# Shaping a minibinder against a cold-shock domain

The starting design was a helical minibinder of 91 residues, resting across the strands and loops of a cold-shock domain (CSD) protein from Actinomycetota.

Starting design: SSMKYTKKEIAMVVIDLFDEVFAKAGGGTEEYEEIADEKLDEFLEIQSEDELNDFFNDFMERYLANGGKFTPEELLDMFLELVEKHKELAQ

Target: MPTGRVKWYDAEKGFGFLSQEEGEDVYVRSSALPSGVEGLKAGQRVEFGVAAGRRGPQALSLKLIDPPPSLAKSRREAERPEHKHTPDELHGMVSDMITLLEDTVQPELRKGRYPDRKVARRVSEVVKAVARELDA

Co-folded model of the target and the binder:
Amino acid sequence: MPTGRVKWYDAEKGFGFLSQEEGEDVYVRSSALPSGVEGLKAGQRVEFGVAAGRRGPQALSLKLIDPPPSLAKSRREAERPEHKHTPDELHGMVSDMITLLEDTVQPELRKGRYPDRKVARRVSEVVKAVARELDA
Amino acid sequence: SSMKYTKKEIAMVVIDLFDEVFAKAGGGTEEYEEIADEKLDEFLEIQSEDELNDFFNDFMERYLANGGKFTPEELLDMFLELVEKHKELAQ
């Protein structure tokens, strides 16, 4: 499978482009991102499948490649597990998520109403944080 | 989120969005495809990169606001409307 680097990615619009050492830039749609990855950062190394699009190559599926060990950063990353939180900390995060959903979202939904926009944003941030840990 | 895109990048994204809509329609979209390609190529030729970016931001805003839920005719109609709007704004 080809490899390259993220040229840029626009998370709001859901697309971006990859650069290759040899070949044209490759279009990447949000649907090609790995599960749990909401965006890409310029310079990230990636492995991807390529399909011929009508106006150029398009990524079919994308995997982030861990960078080669740099002297300082790779040592720290190699010693740390994927998770940013211990199981006990994650348990607390999940408990907080459940409580927040039950206290601030479900009551409004039972009344046939959407939660307030600020409440919904706060809840969404908590749910996303838990999801990132579970996907790690 | 106010990135500047090249003409080639804009063309690739716009056509990809059309292709996704055409694929969901399951066939019978060749005439819409030809019109979209032809009109896009014409528009790319006459507009500056800055003007194309203004168009593209407008197009994407409308596409995403509708959740990408278009028939081929609806997407083509919206595209053509925005092409004409942005041609007039450029003059």

The binder's first helix lay over the target's aromatic patch of Trp8, Phe15, Phe17 and Tyr27, and its opening loop covered Trp8. Its second helix offered acidic side chains to target Arg54 and Arg55, while its third leaned on target Lys13 and Phe15. Every structure and outcome we will consider was computed, not measured.

## 1. Glu9Asp and Val13Met

The first candidate carried Glu9Asp and Val13Met in the first helix, and the modelled interaction got weaker. Binder Glu9 had made a salt bridge to target Lys7 and a hydrogen bond to Trp8. Aspartate, one carbon shorter, made neither, suggesting that charge needed reach here. The methionine, meanwhile, exchanged packing on target Phe17 for Trp8.

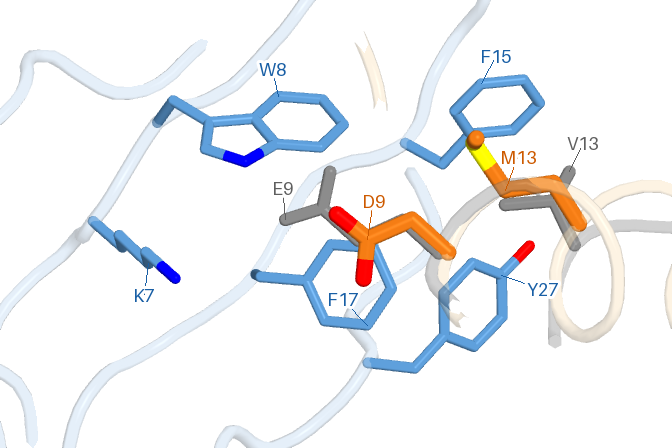
Glu9Asp and Val13Met beside target Lys7, Trp8, Phe15, Phe17 and Tyr27, with old side chains gray, new ones orange and target residues blue. Throughout, dashed lines are the polar contacts of just the one model drawn; a bond that most other predictions lack is treated as absent in the text.

## 2. Tyr5Phe and Leu44Arg

With Tyr5Phe and Leu44Arg, predicted affinity fell sharply. In the binder's opening loop, phenylalanine still lay against target Trp8 but lacked the hydroxyl that had bonded to Asp10. In the second helix, a leucine that had only grazed target Arg55 became a positive charge beside it. Both the missing bond and charge repulsion could have contributed.

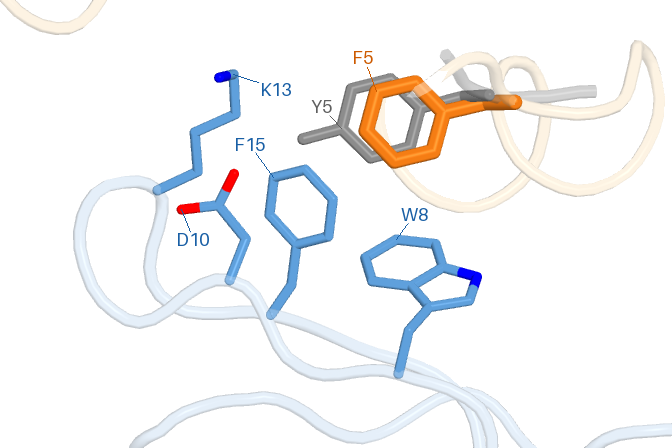
Tyr5Phe among target Trp8, Asp10, Lys13 and Phe15.

## 3. Tyr5Phe and Asp37Ser

Pairing Tyr5Phe with Asp37Ser was predicted to be deleterious. The phenylalanine touched target Trp8 and Phe15, again without the bond to Asp10. On the binder's second helix, Asp37 had formed salt bridges to both Arg54 and Arg55 of the target. Serine offered only a hydrogen bond to Arg55, probably a poor replacement beside such a positive loop.

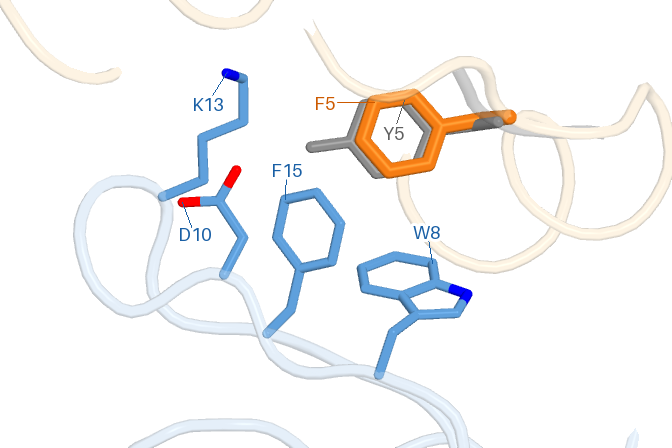
Tyr5Phe with target Trp8, Asp10, Lys13 and Phe15.

## 4. Ile15Arg and Glu20Ser

Ile15Arg and Glu20Ser, both in the first helix, were disfavored by the calculation. Binder Ile15 had rested against target Arg54 and Arg55; arginine kept only the Arg55 contact and brought a like charge to it. Serine gave up the salt bridge to target Arg29. Both substitutions made the binder more positive opposite arginines, a plausible cost.

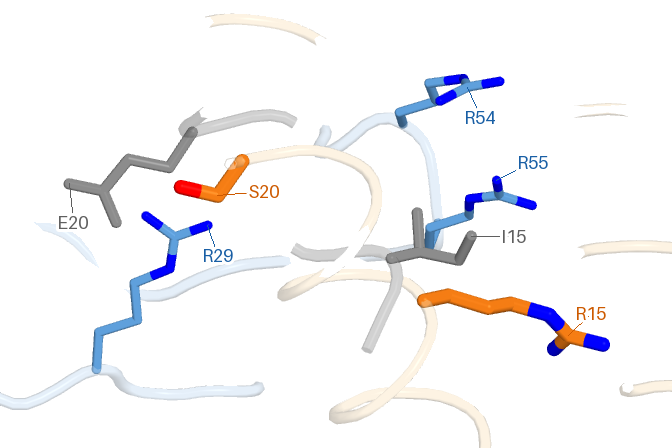
Ile15Arg and Glu20Ser opposite target Arg29, Arg54 and Arg55.

## 5. Glu9Trp and Glu33Tyr

Next came Glu9Trp and Glu33Tyr, and predicted affinity fell. The tryptophan packed against target Lys7, Trp8 and Phe17 but lost glutamate's salt bridge and hydrogen bond. On the second helix, the tyrosine found target Arg54, whose salt bridge moved from binder Asp37 to Glu30. The new packing apparently did not make up for the lost polar contacts.

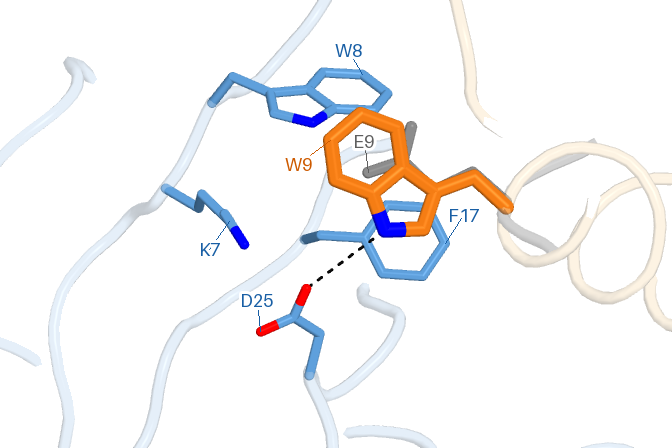
Glu9Trp beside target Lys7, Trp8, Phe17 and Asp25.

## 6. Asp37Ala and Asp41Asn

Asp37Ala and Asp41Asn weakened the modelled interaction. Between them, these second-helix aspartates had held target Arg54 and Arg55 in salt bridges, and neither replacement kept a steady contact. Asparagine has nearly the shape of aspartate, so the contact at binder position 41 seemed to depend on charge.

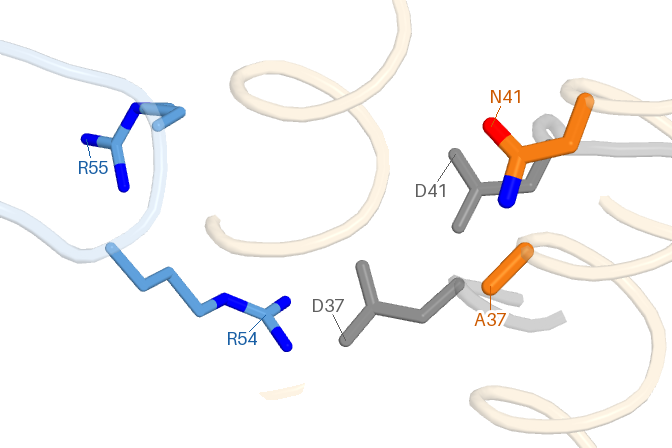
Asp37Ala and Asp41Asn opposite target Arg54 and Arg55.

## 7. Tyr5Asp and Leu64Ile

Tyr5Asp with Leu64Ile was predicted to be strongly deleterious. The aspartate gained a salt bridge to target Lys7, but tyrosine's contacts with Trp8 and Asp10 vanished, and binder Met3 also left Trp8. In the third helix, isoleucine touched target Lys13 as leucine had. That made the disrupted opening loop the likelier cause.

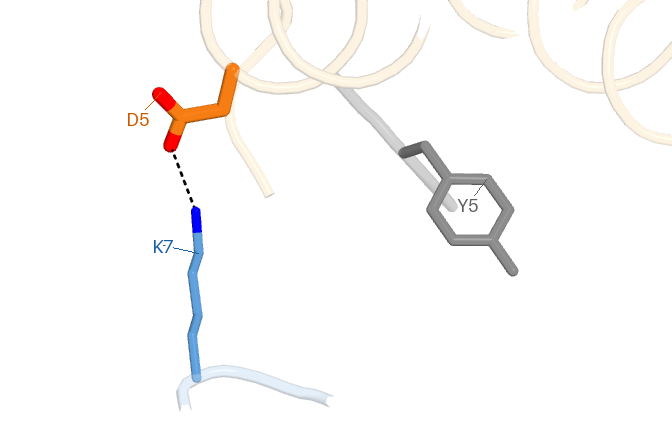
Tyr5Asp near target Lys7, with the old binder laid onto the new pose.

## 8. Asp41Gln and Met60Leu

After Asp41Gln and Met60Leu, the modelled interaction was weaker. Neutral glutamine merely brushed target Arg55, where aspartate had formed a salt bridge. In the third helix, leucine preserved methionine's contacts with target Lys13 and Phe15, although binder Phe56 came away from Phe15. Either loss might have mattered.

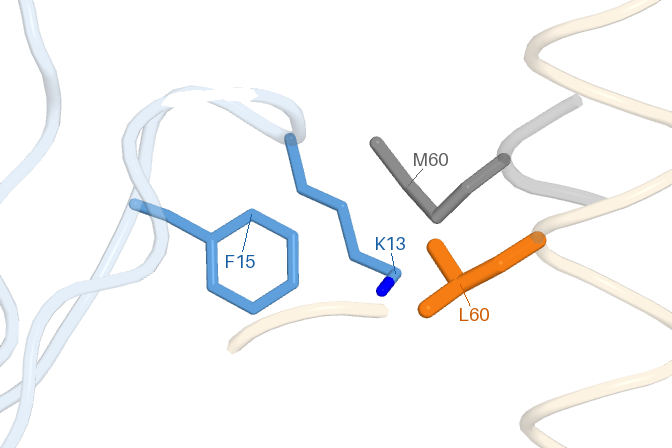
Met60Leu beside target Lys13 and Phe15.

## 9. Asp16Ala and Glu33Tyr

With Asp16Ala and Glu33Tyr, predicted affinity rose, and this candidate became the running best. In the first helix, alanine surrendered a hydrogen bond to target Tyr27 and a salt bridge to Arg29, yet still packed against Tyr27, while binder Leu17 settled onto Arg29. Binder Tyr33 and Glu30 engaged target Arg54, as in candidate 5, and binder Asp37 added a backbone hydrogen bond with Arg55.

How could shedding polar contacts be tolerated? Perhaps aspartate's bonds had not repaid the cost of stripping water from its charge. Neither substitution was tested alone, however, so the credit belonged to the pair.

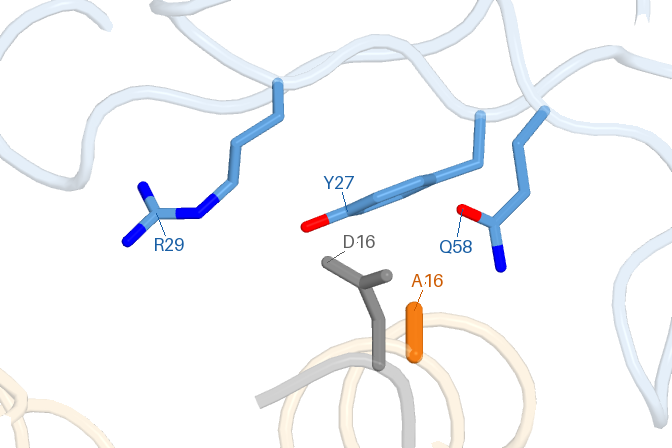
Asp16Ala among target Tyr27, Arg29 and Gln58.

## 10. Ser1His and Leu64Asn

Ser1His and Leu64Asn, made on this new running best, were disfavored by the calculation. The binder's first residue lost only glancing contacts. Asparagine formed hydrogen bonds to target Arg29 and the backbone of Lys13, but gave up leucine's packing on that lysine. Nonpolar contact with the lysine's carbon chain may have been worth more.

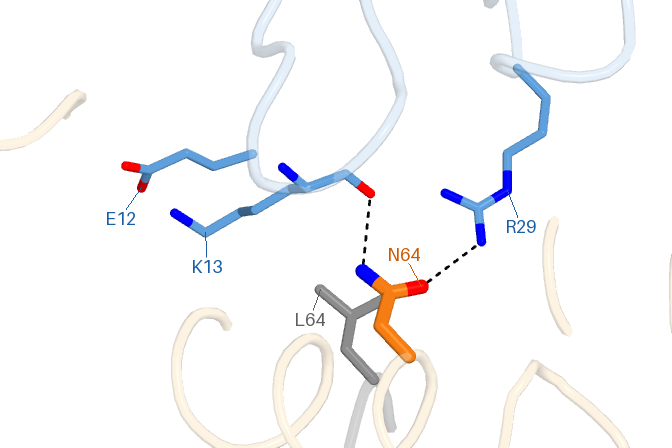
Leu64Asn with target Glu12, Lys13 and Arg29.

## 11. Val13Ala and Asp19Glu

Val13Ala and Asp19Glu strengthened the modelled interaction, and both first-helix substitutions joined the running best. Binder Asp19 had by then only skimmed target Arg54 and Gln58. Glutamate, presumably through its extra reach, packed against target Gly53 and Arg54 and made hydrogen bonds to Gln58 and the Arg54 backbone.

The alanine released target Phe17 while keeping Phe15 and Tyr27. Elsewhere, binder Tyr5 and Asn57 gained hydrogen bonds to target Lys13. A smaller side chain may have let the helix settle differently, though the two effects could not be separated.

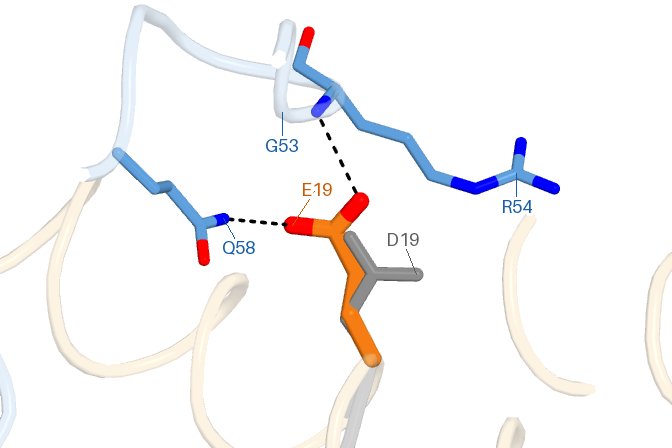
Asp19Glu beside target Gly53, Arg54 and Gln58.

## 12. Ile15Thr and Leu64Lys

Ile15Thr and Leu64Lys lowered predicted affinity. Threonine added packing on target Arg54 and a hydrogen bond to Arg55. The new lysine bonded to the backbone of target Glu12 but abandoned the packing on Lys13, which also lost its bond to binder Tyr5. The losses around Lys13 may have outweighed the gains.

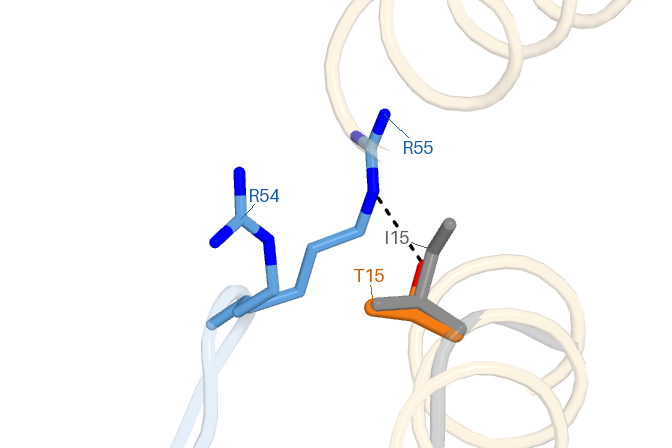
Ile15Thr opposite target Arg54 and Arg55.

## 13. Ala13Met and Tyr33Gln

Together, Ala13Met and Tyr33Gln were predicted to be deleterious. Methionine regained target Phe17 and glutamine still touched Arg54, so the local contacts gave no clear explanation. Farther away, binder Met3 lost target Asp10, and binder Tyr5 lost its bond to Lys13. Bulk at binder position 13 might have shifted the fit.

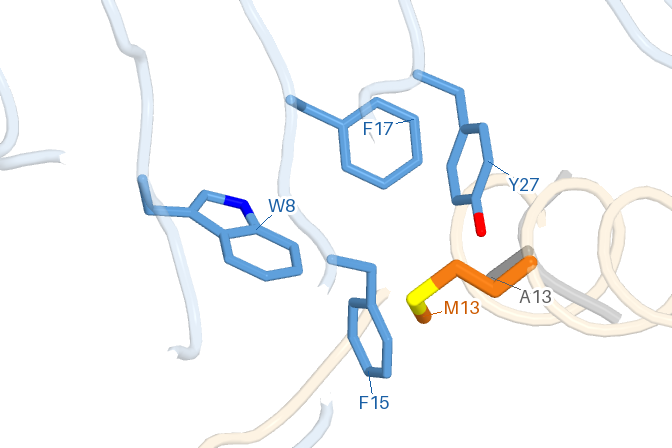
Ala13Met over target Trp8, Phe15, Phe17 and Tyr27.

## 14. Glu19Tyr and Leu40Pro

Glu19Tyr and Leu40Pro were heavily disfavored by the calculation. The binder could not be placed reliably, leaving no new contacts to interpret. Proline lacks the backbone hydrogen that a helix relies on and may have disrupted the second helix, while tyrosine may have been unable to reproduce glutamate's bonds to target Arg54 and Gln58.

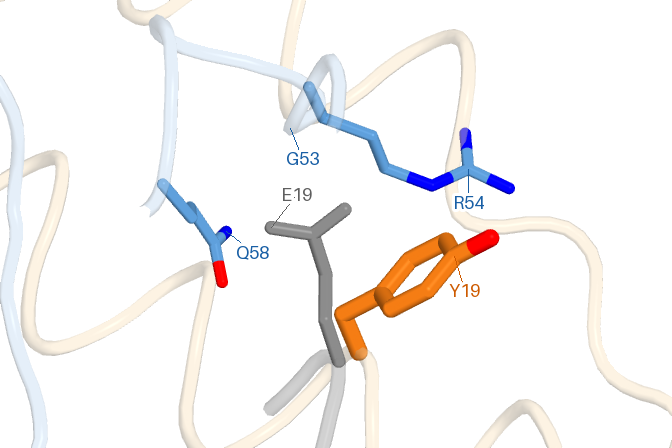
Glu19Tyr near target Gly53, Arg54 and Gln58, with the variant laid onto the earlier design's pose.

## 15. Glu9Trp and Tyr33Trp

When Glu9Trp was combined with Tyr33Trp, the modelled interaction got weaker. Binder Trp9 found a hydrogen bond to target Asp25 but again forfeited the polar links to Lys7 and Trp8, a likely cost. Binder Trp33 stayed against target Arg54, whose salt bridge returned from binder Glu30 to Asp37.

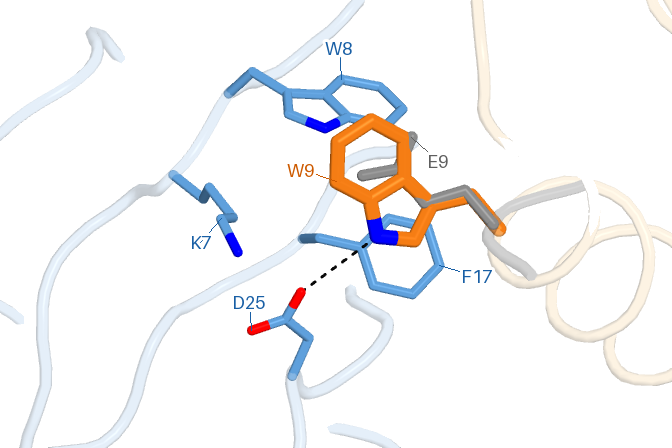
Glu9Trp among target Lys7, Trp8, Phe17 and Asp25.

## 16. Glu20Trp and Leu64Glu

Glu20Trp and Leu64Glu brought a fall in predicted affinity. Tryptophan replaced the salt bridge to target Arg29 with packing, and binder Leu17 lost that arginine. The new glutamate made only faint contact with target Lys13 and Glu12, whose opposite charges may have left an acid little to gain.

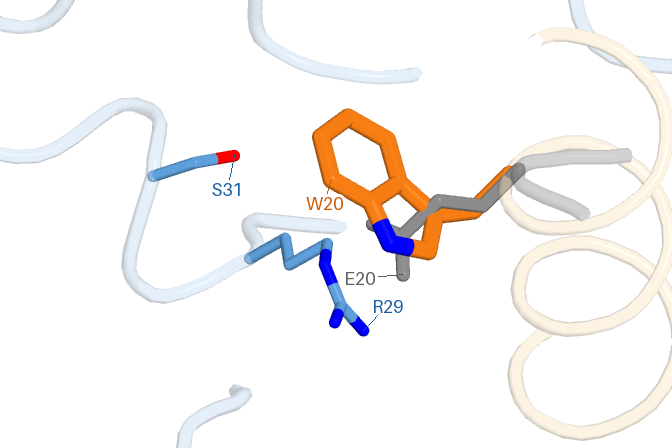
Glu20Trp beside target Arg29 and Ser31.

## 17. Lys8Tyr and Asn57Gln

With Lys8Tyr and Asn57Gln, the modelled interaction became much weaker. Binder Lys8, in the first helix, had been in loose contact with target Glu24, and tyrosine found no steady partner. In the third helix, glutamine kept the hydrogen bond to target Lys13, although binder Tyr5 lost its own. These modest changes did not explain so large a drop.

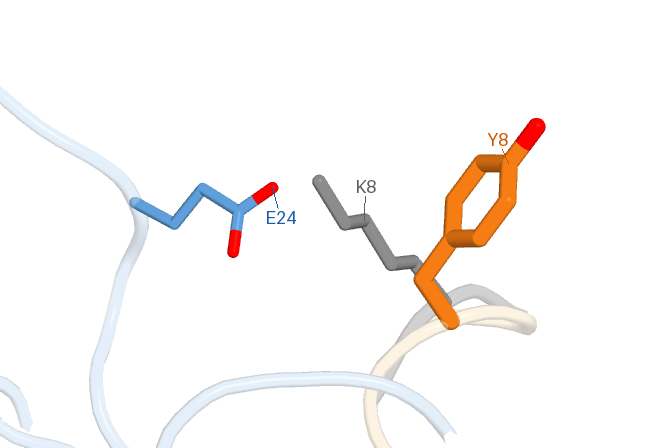
Lys8Tyr near target Glu24.

## 18. Ile15Met and Glu30Asp

Ile15Met with Glu30Asp was predicted to be neutral, and the running best stood. Methionine reached target Arg54 as well as Arg55, while the shorter acid on the second helix lost its salt bridge to Arg54. The gain and loss may have cancelled, or both may have been small.

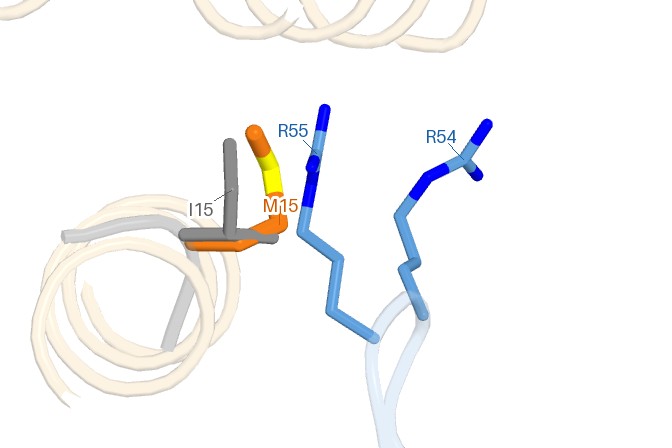
Ile15Met opposite target Arg54 and Arg55.

## What this target wanted

The overall best was candidate 11, carrying Val13Ala, Asp16Ala, Asp19Glu and Glu33Tyr. Its interface was confidently predicted, and its modelled interaction was far stronger than the starting design's.

Final design: SSMKYTKKEIAMAVIALFEEVFAKAGGGTEEYYEIADEKLDEFLEIQSEDELNDFFNDFMERYLANGGKFTPEELLDMFLELVEKHKELAQ

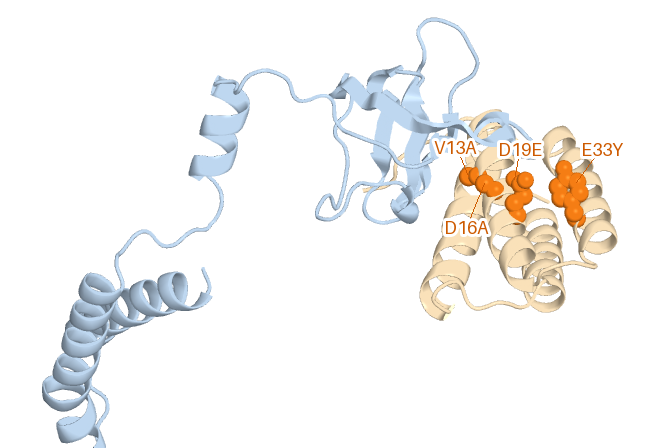
The whole final complex, with the target pale blue, the binder pale orange and side chains that differ from the start as orange spheres.

So what did we learn, allowing that substitutions always came in pairs? Over the target's aromatic patch, the predictions favored small nonpolar side chains at binder positions 13 and 16. At its edge, they favored binder Tyr5, with both ring and hydroxyl, and Glu9, long enough to reach target Lys7 and Trp8.

Around the target's arginines, they favored acids supported by packing. Binder Glu20 and Leu17 met target Arg29; binder Glu19, Glu30 and Tyr33 met Arg54; and binder Asp37, Asp41 and a nonpolar residue at 15 met Arg55. Target Lys13 appeared best served by packing from binder Leu64 and hydrogen bonds from Tyr5 and Asn57.

The predictions disfavored candidates that put positive charge beside target Arg55, neutralized the acids facing it, placed methionine at binder position 13, replaced binder Lys8 or put proline within a helix. A new hydrogen bond or a bigger ring was no guarantee of higher predicted affinity. The calculation preferred a compact, nonpolar center, surrounded by polar side chains long enough to reach their partners.